Substitutions in a nanobody against an archaeal zinc ribbon protein

The surface covered by this binder centred on a cysteine-bearing loop with two phenylalanines and extended to a nearby hairpin and a short helix. It belonged to an archaeal ChsH2 rubredoxin-like zinc ribbon domain-containing protein. Nothing here was made or tested in a laboratory, and all structures and binding outcomes were computed.

Target sequence: MNFDTELENGNFIVAECKHCQKIVWPPSDFCNKCFRDVSWRKGAHEGKIIEFSRKNDSYFCLIEIEKSIRLIGKLSRGIPVEGQQVKIEKCGIENKNYNFEISLL

Starting nanobody: QVQLQESGGGLVQAGGSLRLSCAASGRTFSIVMMGWFRKAPGKEREFVAAINWSDGGIYYADSVKGRFAFSRDNAKNTVYLQMNSLKPEDTAVYYCVAMVTILGSTGTPRSEVYWGQGTQVTVSS

Folding the sequences together gives this model.
């Protein structure tokens, strides 16, 4: 598995358990429910804002993707509203942390 | 930064028993899953048994159900695999494996998987 490599290349992928079919988040080569193998696919890039906070003239939004994945995305344009739909524009890794940039839809 | 130390392997006759132990140590970690995998020559590595640390659910491969029993000692961060009614096909290197969660600087959790060095189990006919 190359989740970190794929994310560094701008590719957001998602793990699903082959045995219990659960979305595995945080991502891993093994299911965090039953420890069986996973399969990998492209993750959805659309999600919704759960909550947000402002820092240094940017917004950092907790977003939900595919009902199971929660991650923090940086919003550089616009003013977020809870429940608003968003899209992942860029993804990567910086200082061993996942880094997502999002836009309002 | 998690270290896993297996013990309890060895040579045993078919029908016999062995008990494997695995102790987890290291700095600041939260165990999510802990379990056992095995690798026999000429075969792919296979799942044997595991525990979900939060809900205590225990999972077995079909090939070992009823013969192997998994248990844990939370105070010592240790798991055990009692292997009964051993067969020659159980011969393998047994690896302790742990999945842990580590928080990143932005609060986004990360998952890491650590493997022990393995302990040989040999079952003679």
């Amino acid at each position: 598995m190359n989740f970190d490599t794929e994310l560094e290349n701008g590719n957001f992928i998602v793990a699903e358990c082959k045995h219990c079919q659960k979305i595995v988040w945080p991502p891993s080569d093994f299911c965090n429910k039953c420890f069986r193998d996973v399969s990998w696919r492209k993750g959805a890039h659309e999600g919704k804002i759960i909550e947000f906070s402002r820092k240094n003239d940017s917004y950092f939004c907790l977003i939900e993707i595919e009902k199971s994945i929660r991650l923090i995305g940086k919003l550089s344009r616009g003013i977020p509203v809870e429940g608003q739909q968003v899209k992942i524009e860029k993804c990567g890794i910086e200082n061993k942390n996942y880094n997502f940039e999002i836009s309002l839809l | 930064q998690v270290q896993l130390q297996e013990s309890g392997g060895g040579l045993v006759q078919a029908g016999g028993s062995l008990r494997l132990s695995c102790a987890a140590s290291g700095r600041t970690f939260s165990i999510v899953m802990m379990g056992w995998f095995r690798k026999a020559p000429g075969k792919e590595r296979e799942f044997v048994a595991a525990i979900n640390w939060s809900d205590g659910g225990i999972y077995y491969a079909d090939s070992v159900k009823g013969r192997f029993a998994f248990s844990r000692d939370n105070a010592k961060n240790t798991v055990y695999l009692q292997m009964n009614s051993l067969k020659p096909e159980d011969t393998a290197v047994y690896y302790c494996v742990a999945m842990v969660t580590i928080l990143g600087s932005t609060g986004t959790p990360r998952s890491e998987v650590y493997w022990g060095q393995g302990t040989q189990v040999t079952v003679s006919s």

Numbering runs sequentially along each chain and follows no antibody scheme. At the start, the binder's three variable loops (CDR1 to CDR3) and framework surrounded target residues Phe30 to Arg36, while CDR3 also reached the target's Pro26, Asp4, Lys96 and Tyr98. Every substitution was made in the binder, always in the best design so far, called the incumbent.

1. With serine 105 changed to glycine and arginine 110 to lysine, the binder was predicted to grip about as well as before, and the incumbent stayed. Position 105 in CDR3 had no steady contact either way. The shorter lysine kept arginine's contacts with target Lys96 and Tyr98 but lost the salt bridge to Asp4, which suggested that this charge pair was dispensable here.

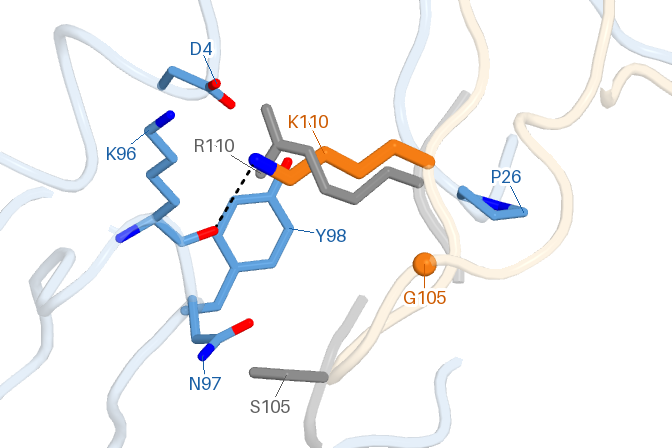
Arginine 110 to lysine and serine 105 to glycine near target Asp4, Lys96 and Tyr98, with old side chains gray, new ones orange and target residues blue. In every panel, a dashed line is a polar contact in that particular model; the description keeps to bonds found in a majority of the models.

2. Carrying methionine 33 to asparagine and arginine 110 to isoleucine, the variant was expected to track the incumbent closely, and was not kept. In CDR1, methionine had lain along target Asn32 to Phe35; asparagine still touched Phe35 and hydrogen-bonded to the Lys33 backbone. Ile110 had no steady partner. Either both changes mattered little or they offset each other.

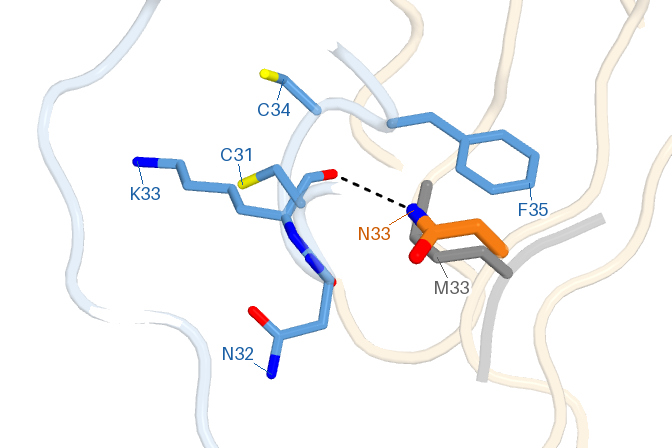
Methionine 33 to asparagine beside target Cys31 to Phe35.

3. Engineering in glycine 35 to isoleucine and proline 109 to methionine gave the target a looser predicted partner. The new side chain at the end of CDR1 reached target Phe30, but the binder's Val32 and Met33 lost Asn32, and Met33 also lost Lys33. Met109 only grazed the region around target Pro26. Bulk in place of glycine may have displaced CDR1.

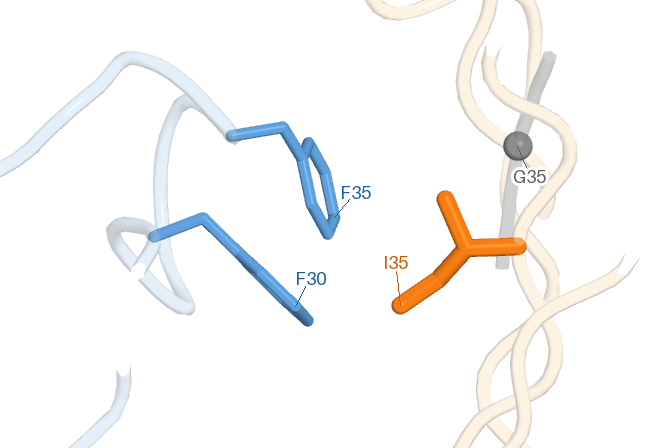
Glycine 35 to isoleucine with target Phe30 and Phe35.

4. With alanine 98 changed to isoleucine and serine 111 to alanine, the modelled grip improved, and this variant became the incumbent. Both residues at CDR3 position 98 merely brushed target Phe35. Ser111 had rested on target Pro26, whereas alanine lightly touched Pro26 to Ser28. These contacts did not explain the gain, though β-branched isoleucine may have steadied the base of the loop.

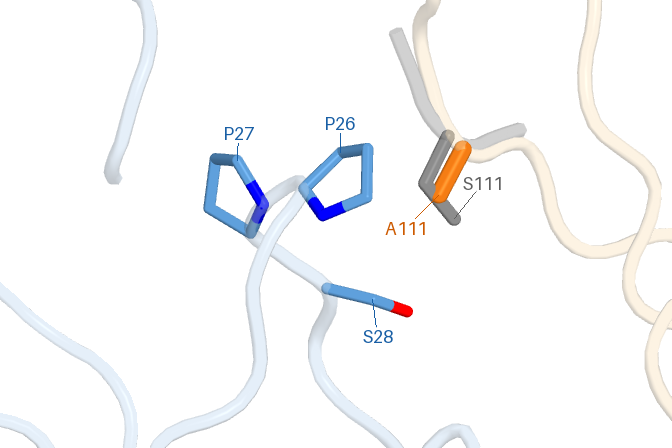
Serine 111 to alanine beside target Pro26, Pro27 and Ser28.

5. Once threonine 101 to isoleucine and proline 109 to glutamine were included, predicted binding stayed level, and neither was kept. Ile101 gained a nonpolar contact with target Pro26, while position 109 went from resting on that proline to skimming it. One CDR3 contact may simply have replaced another.

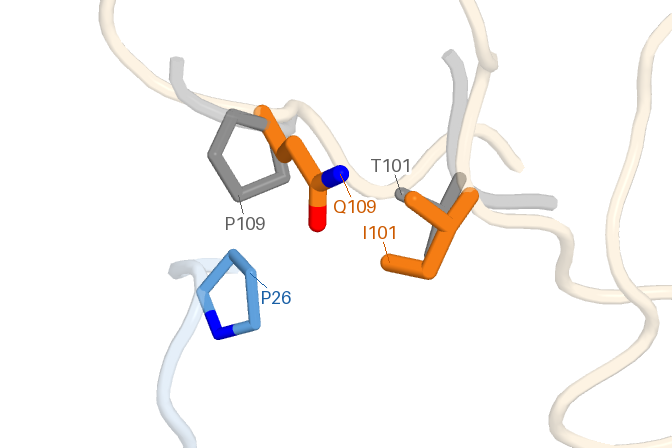
Threonine 101 to isoleucine and proline 109 to glutamine around target Pro26.

6. Methionine 33 to isoleucine and threonine 106 to glycine made a tighter predicted partner, which became the incumbent. Isoleucine concentrated its contacts on target Cys34 and Phe35, giving up Asn32 and Lys33. Gly106 in CDR3 lost threonine's hydrogen bond to target Asn97. A compact hydrophobe may have suited the first site, or glycine may have eased a turn; the pairing left the credit undivided.

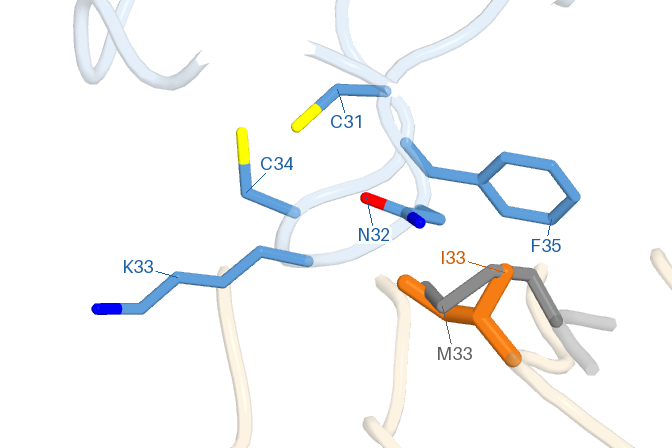
Methionine 33 to isoleucine against target Cys31 to Phe35.

7. With isoleucine 33 changed to tryptophan and isoleucine 98 to methionine, the computed grip was far weaker. Tryptophan touched target Asn32 and Phe35 but left Cys34, and Met98 had no steady contact. The binder shifted, taking its framework residues Phe37 and Phe47 off target Phe35 and Arg36, respectively. The large indole, the altered loop base or both could have unseated it.

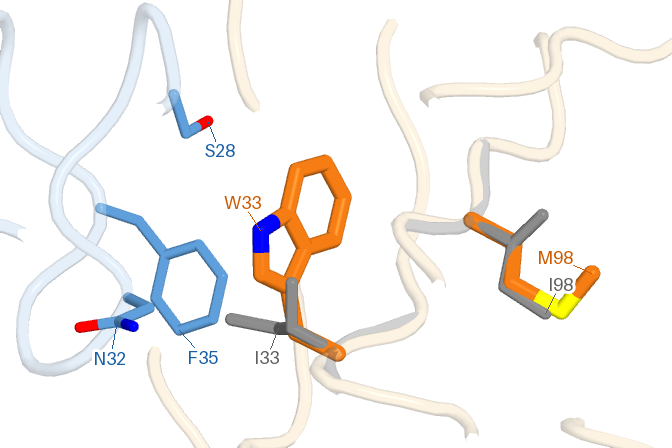
Isoleucine 33 to tryptophan and isoleucine 98 to methionine near target Ser28, Asn32 and Phe35, with the old binder laid onto the new pose.

8. Carrying asparagine 52 to glutamine and isoleucine 98 to leucine, the variant was predicted to fall far below the incumbent. Asn52 in CDR2 had hydrogen-bonded to the backbone of both target Asn32 and Lys33; glutamine, one carbon longer, held only Asn32. Leu98 lost its light touch on target Phe35, and the pose moved again. Even chemically conservative changes apparently upset the fit.

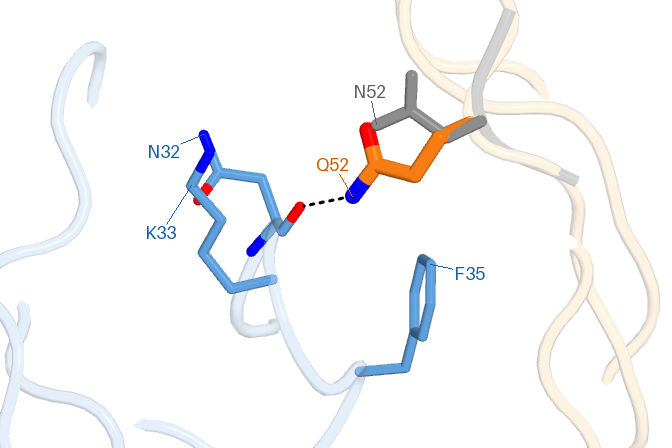
Asparagine 52 to glutamine near target Asn32, Lys33 and Phe35, with the old binder laid onto the new pose.

9. Introducing asparagine 52 to leucine and tyrosine 59 to phenylalanine left the target with a looser modelled partner. Leucine is close to asparagine in size, but its side chain cannot hydrogen-bond, and both links to the target backbone vanished. Tyr59, also in CDR2, had lain against target Lys33 and Cys34; phenylalanine only grazed Lys33. Polar groups appeared to matter along this edge.

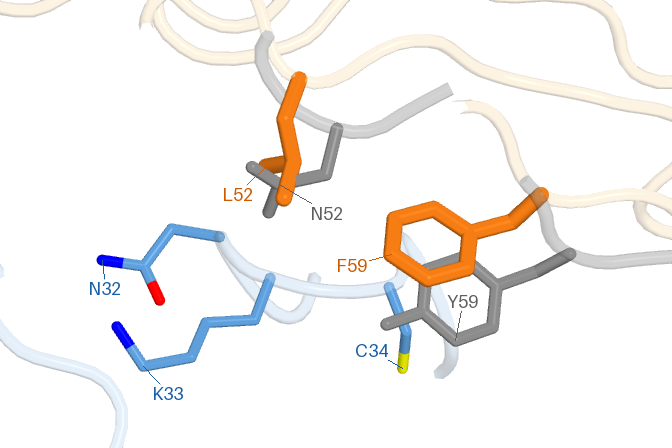
Asparagine 52 to leucine and tyrosine 59 to phenylalanine beside target Asn32, Lys33 and Cys34.

10. With isoleucine 33 changed to asparagine and arginine 110 to isoleucine, the predicted grip weakened. Asparagine exchanged packing on target Cys34 for contact with Asn32 and a backbone hydrogen bond to Lys33. Ile110 lost target Asp4, Lys96 and Tyr98. The same two residues had been neutral in variant 2, but here they displaced isoleucine rather than methionine at 33, perhaps a greater sacrifice.

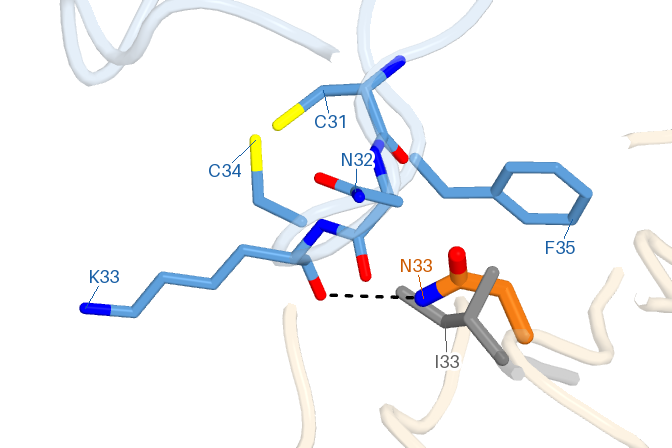
Isoleucine 33 to asparagine beside target Cys31 to Phe35.

11. With glycine 104 to threonine and proline 109 to glutamine included, the binder was expected to outbind the incumbent, and it took over. Where glycine had made no steady contact, threonine packed against target Lys96 and hydrogen-bonded to Asn97. Gln109 settled on target Pro26, and the binder's Thr108 gained a bond to the target's Tyr98 backbone. CDR3 seemed better anchored to the hairpin, although neither substitution was tested alone.

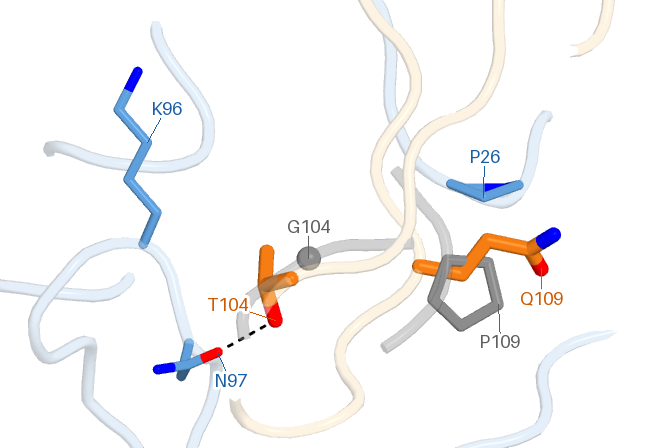
Glycine 104 to threonine and proline 109 to glutamine with target Pro26, Lys96 and Asn97.

12. Engineering in threonine 104 to arginine and threonine 108 to glutamine produced a looser predicted partner. Arg104 only skimmed target Asn97, losing both threonine contacts, and its charge may have been unwelcome near target Lys96. Gln108 retained target Tyr98 and added Asn97, but the binder's Gly106 and Arg110 lost their hydrogen bonds to Asn97 and Lys96, respectively.

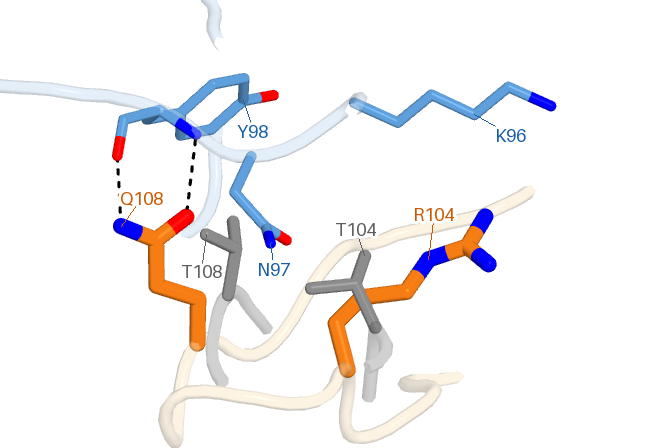
Threonine 104 to arginine and threonine 108 to glutamine along target Lys96, Asn97 and Tyr98.

13. With valine 97 changed to isoleucine and threonine 108 to glutamine, the modelled grip was weaker. At the base of CDR3, isoleucine kept target Phe35 and added Phe30. Gln108, however, left target Tyr98 for Ile72, and the binder's Thr104 came off Lys96. Both variants with Gln108 disturbed hairpin contacts, hinting that the shorter threonine held the loop in a better position.

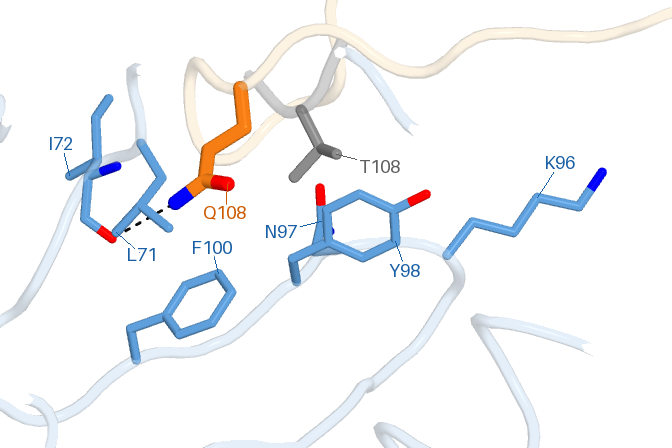
Threonine 108 to glutamine among target Leu71, Ile72 and Lys96 to Tyr98.

14. Carrying isoleucine 33 to asparagine and glutamine 109 to proline, the variant was predicted to underperform the incumbent. Asparagine again gained the target's Lys33 backbone and lost Cys34. Proline still rested on target Pro26, yet the binder's Thr104, Thr108 and Arg110 each lost a hairpin contact. Its rigid ring may have restricted how CDR3 lay.

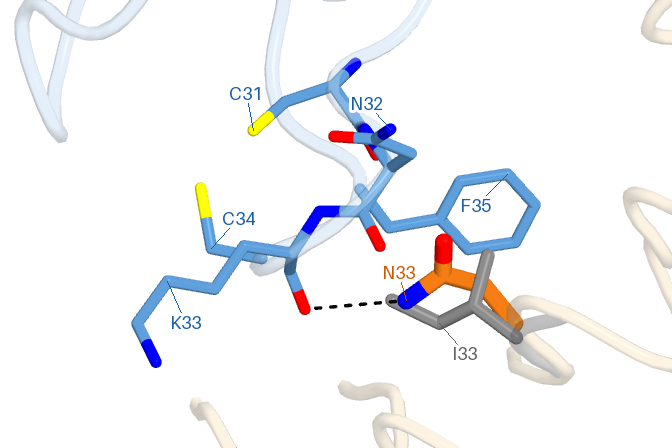
Isoleucine 33 to asparagine near target Cys31 to Phe35.

15. Asparagine 52 to tyrosine and valine 97 to asparagine made a far looser predicted partner. No reliable binding arrangement emerged, so the new contacts were unknown. Plausibly, tyrosine was too large for the site beside the target's Asn32 and Lys33 backbone, while a polar amide poorly replaced valine against target Phe35.

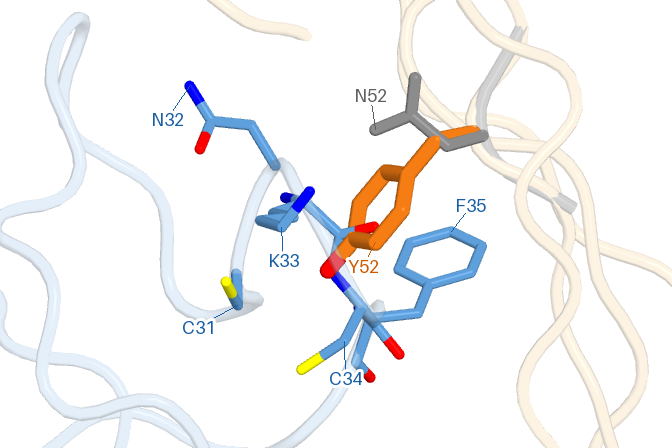
Asparagine 52 to tyrosine near target Cys31 to Phe35, with the variant laid onto the earlier design's pose.

16. With glycine 35 changed to proline and isoleucine 98 to phenylalanine, the computed grip fell sharply. Proline touched target Phe30, Phe98 had no steady contact, and the binder shifted, losing its Val32 and Ile33 contacts with target Asn32 and Cys34. Proline may have distorted its strand. Every replacement of Ile98 had also coincided with a shifted pose, suggesting a structural role.

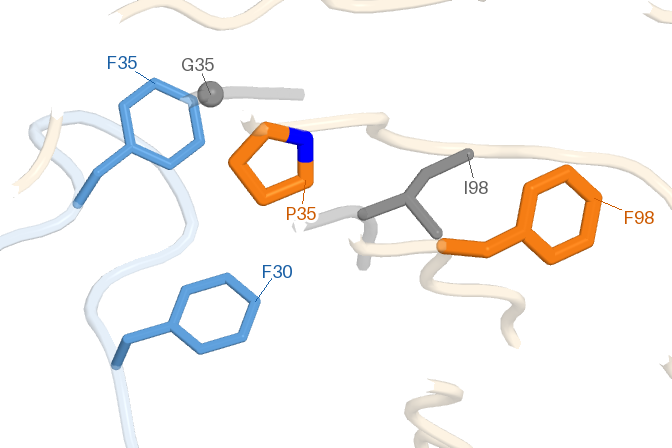
Glycine 35 to proline and isoleucine 98 to phenylalanine with target Phe30 and Phe35.

17. With methionine 99 to lysine and glutamine 109 to proline included, the binder was expected to trail the incumbent badly. Met99 in CDR3 had packed against target Phe30, Asn32 and Phe35. Lysine kept Phe35 and hydrogen-bonded to Ser28, Asn32 and the Phe30 backbone, but those bonds probably could not repay burying a charge among aromatic rings. Pro109 kept target Pro26, while hairpin contacts were again lost.

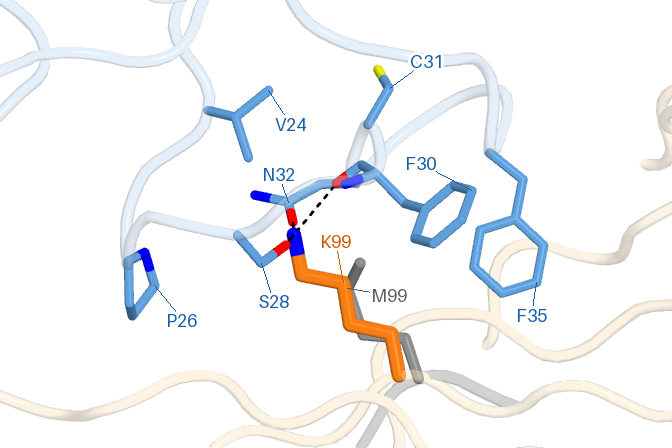
Methionine 99 to lysine among target Ser28, Phe30, Asn32 and Phe35.

18. Introducing isoleucine 33 to phenylalanine and glycine 106 to leucine gave a far looser predicted partner, which the modelling could not place with confidence. Isoleucine had fitted against target Cys34 and Phe35, and the backbone of Gly106 had by then formed a hydrogen bond to target Asn97. Added bulk could have spoiled either site.

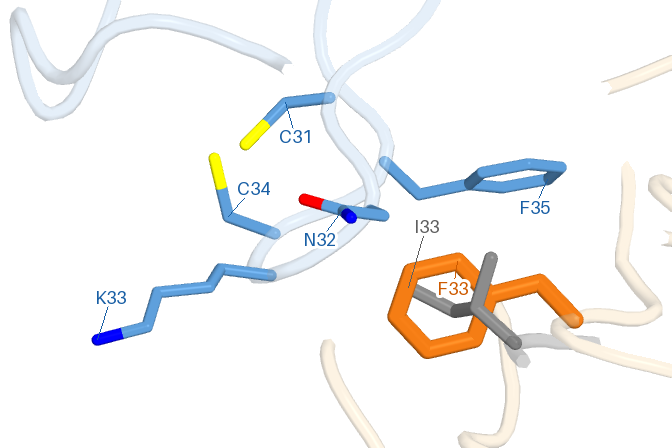
Isoleucine 33 to phenylalanine beside target Cys31 to Phe35.

The best design overall was variant 11, which carried Ile33, Ile98, Thr104, Gly106, Gln109 and Ala111. It was predicted to bind far better than the starting nanobody, with a confidently modelled interface.

Final sequence: QVQLQESGGGLVQAGGSLRLSCAASGRTFSIVIMGWFRKAPGKEREFVAAINWSDGGIYYADSVKGRFAFSRDNAKNTVYLQMNSLKPEDTAVYYCVIMVTILTSGGTQRAEVYWGQGTQVTVSS

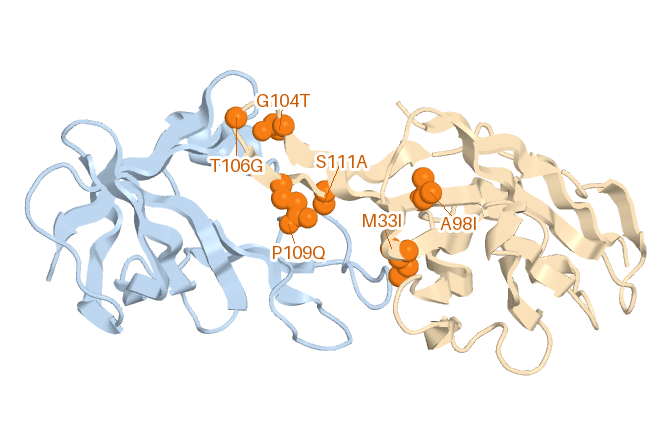
The whole final complex, with the target pale blue, the binder pale orange and side chains that differ from the start as orange spheres.

For this target, the predictions favored a close, nonpolar enclosure of its Phe30 and Phe35, supplied by the binder's Ile33, Phe37, Phe47, Ala50, Val97, Met99, Val113 and Trp115. Along the polar edge, they favored a short amide at binder position 52 for the target's Asn32 and Lys33 backbone, with Asp55 and Tyr59 engaging the Lys33 side chain. At the hairpin, they favored small polar threonines at binder positions 104 and 108, glycine at 106 and glutamine at 109 resting on target Pro26. Binder Arg110 bridged to target Asp4, though lysine was tolerated early on.

Because substitutions came in pairs, the cautions remained inferences. The predictions favored keeping glycine at binder position 35 and isoleucine at 98, and avoiding aromatic rings at 33, charge at 99, replacements for Asn52 and long side chains at 104, 106 and 108. Extra contacts were of little apparent value when they came at the cost of the fit around the target's phenylalanines or its hairpin.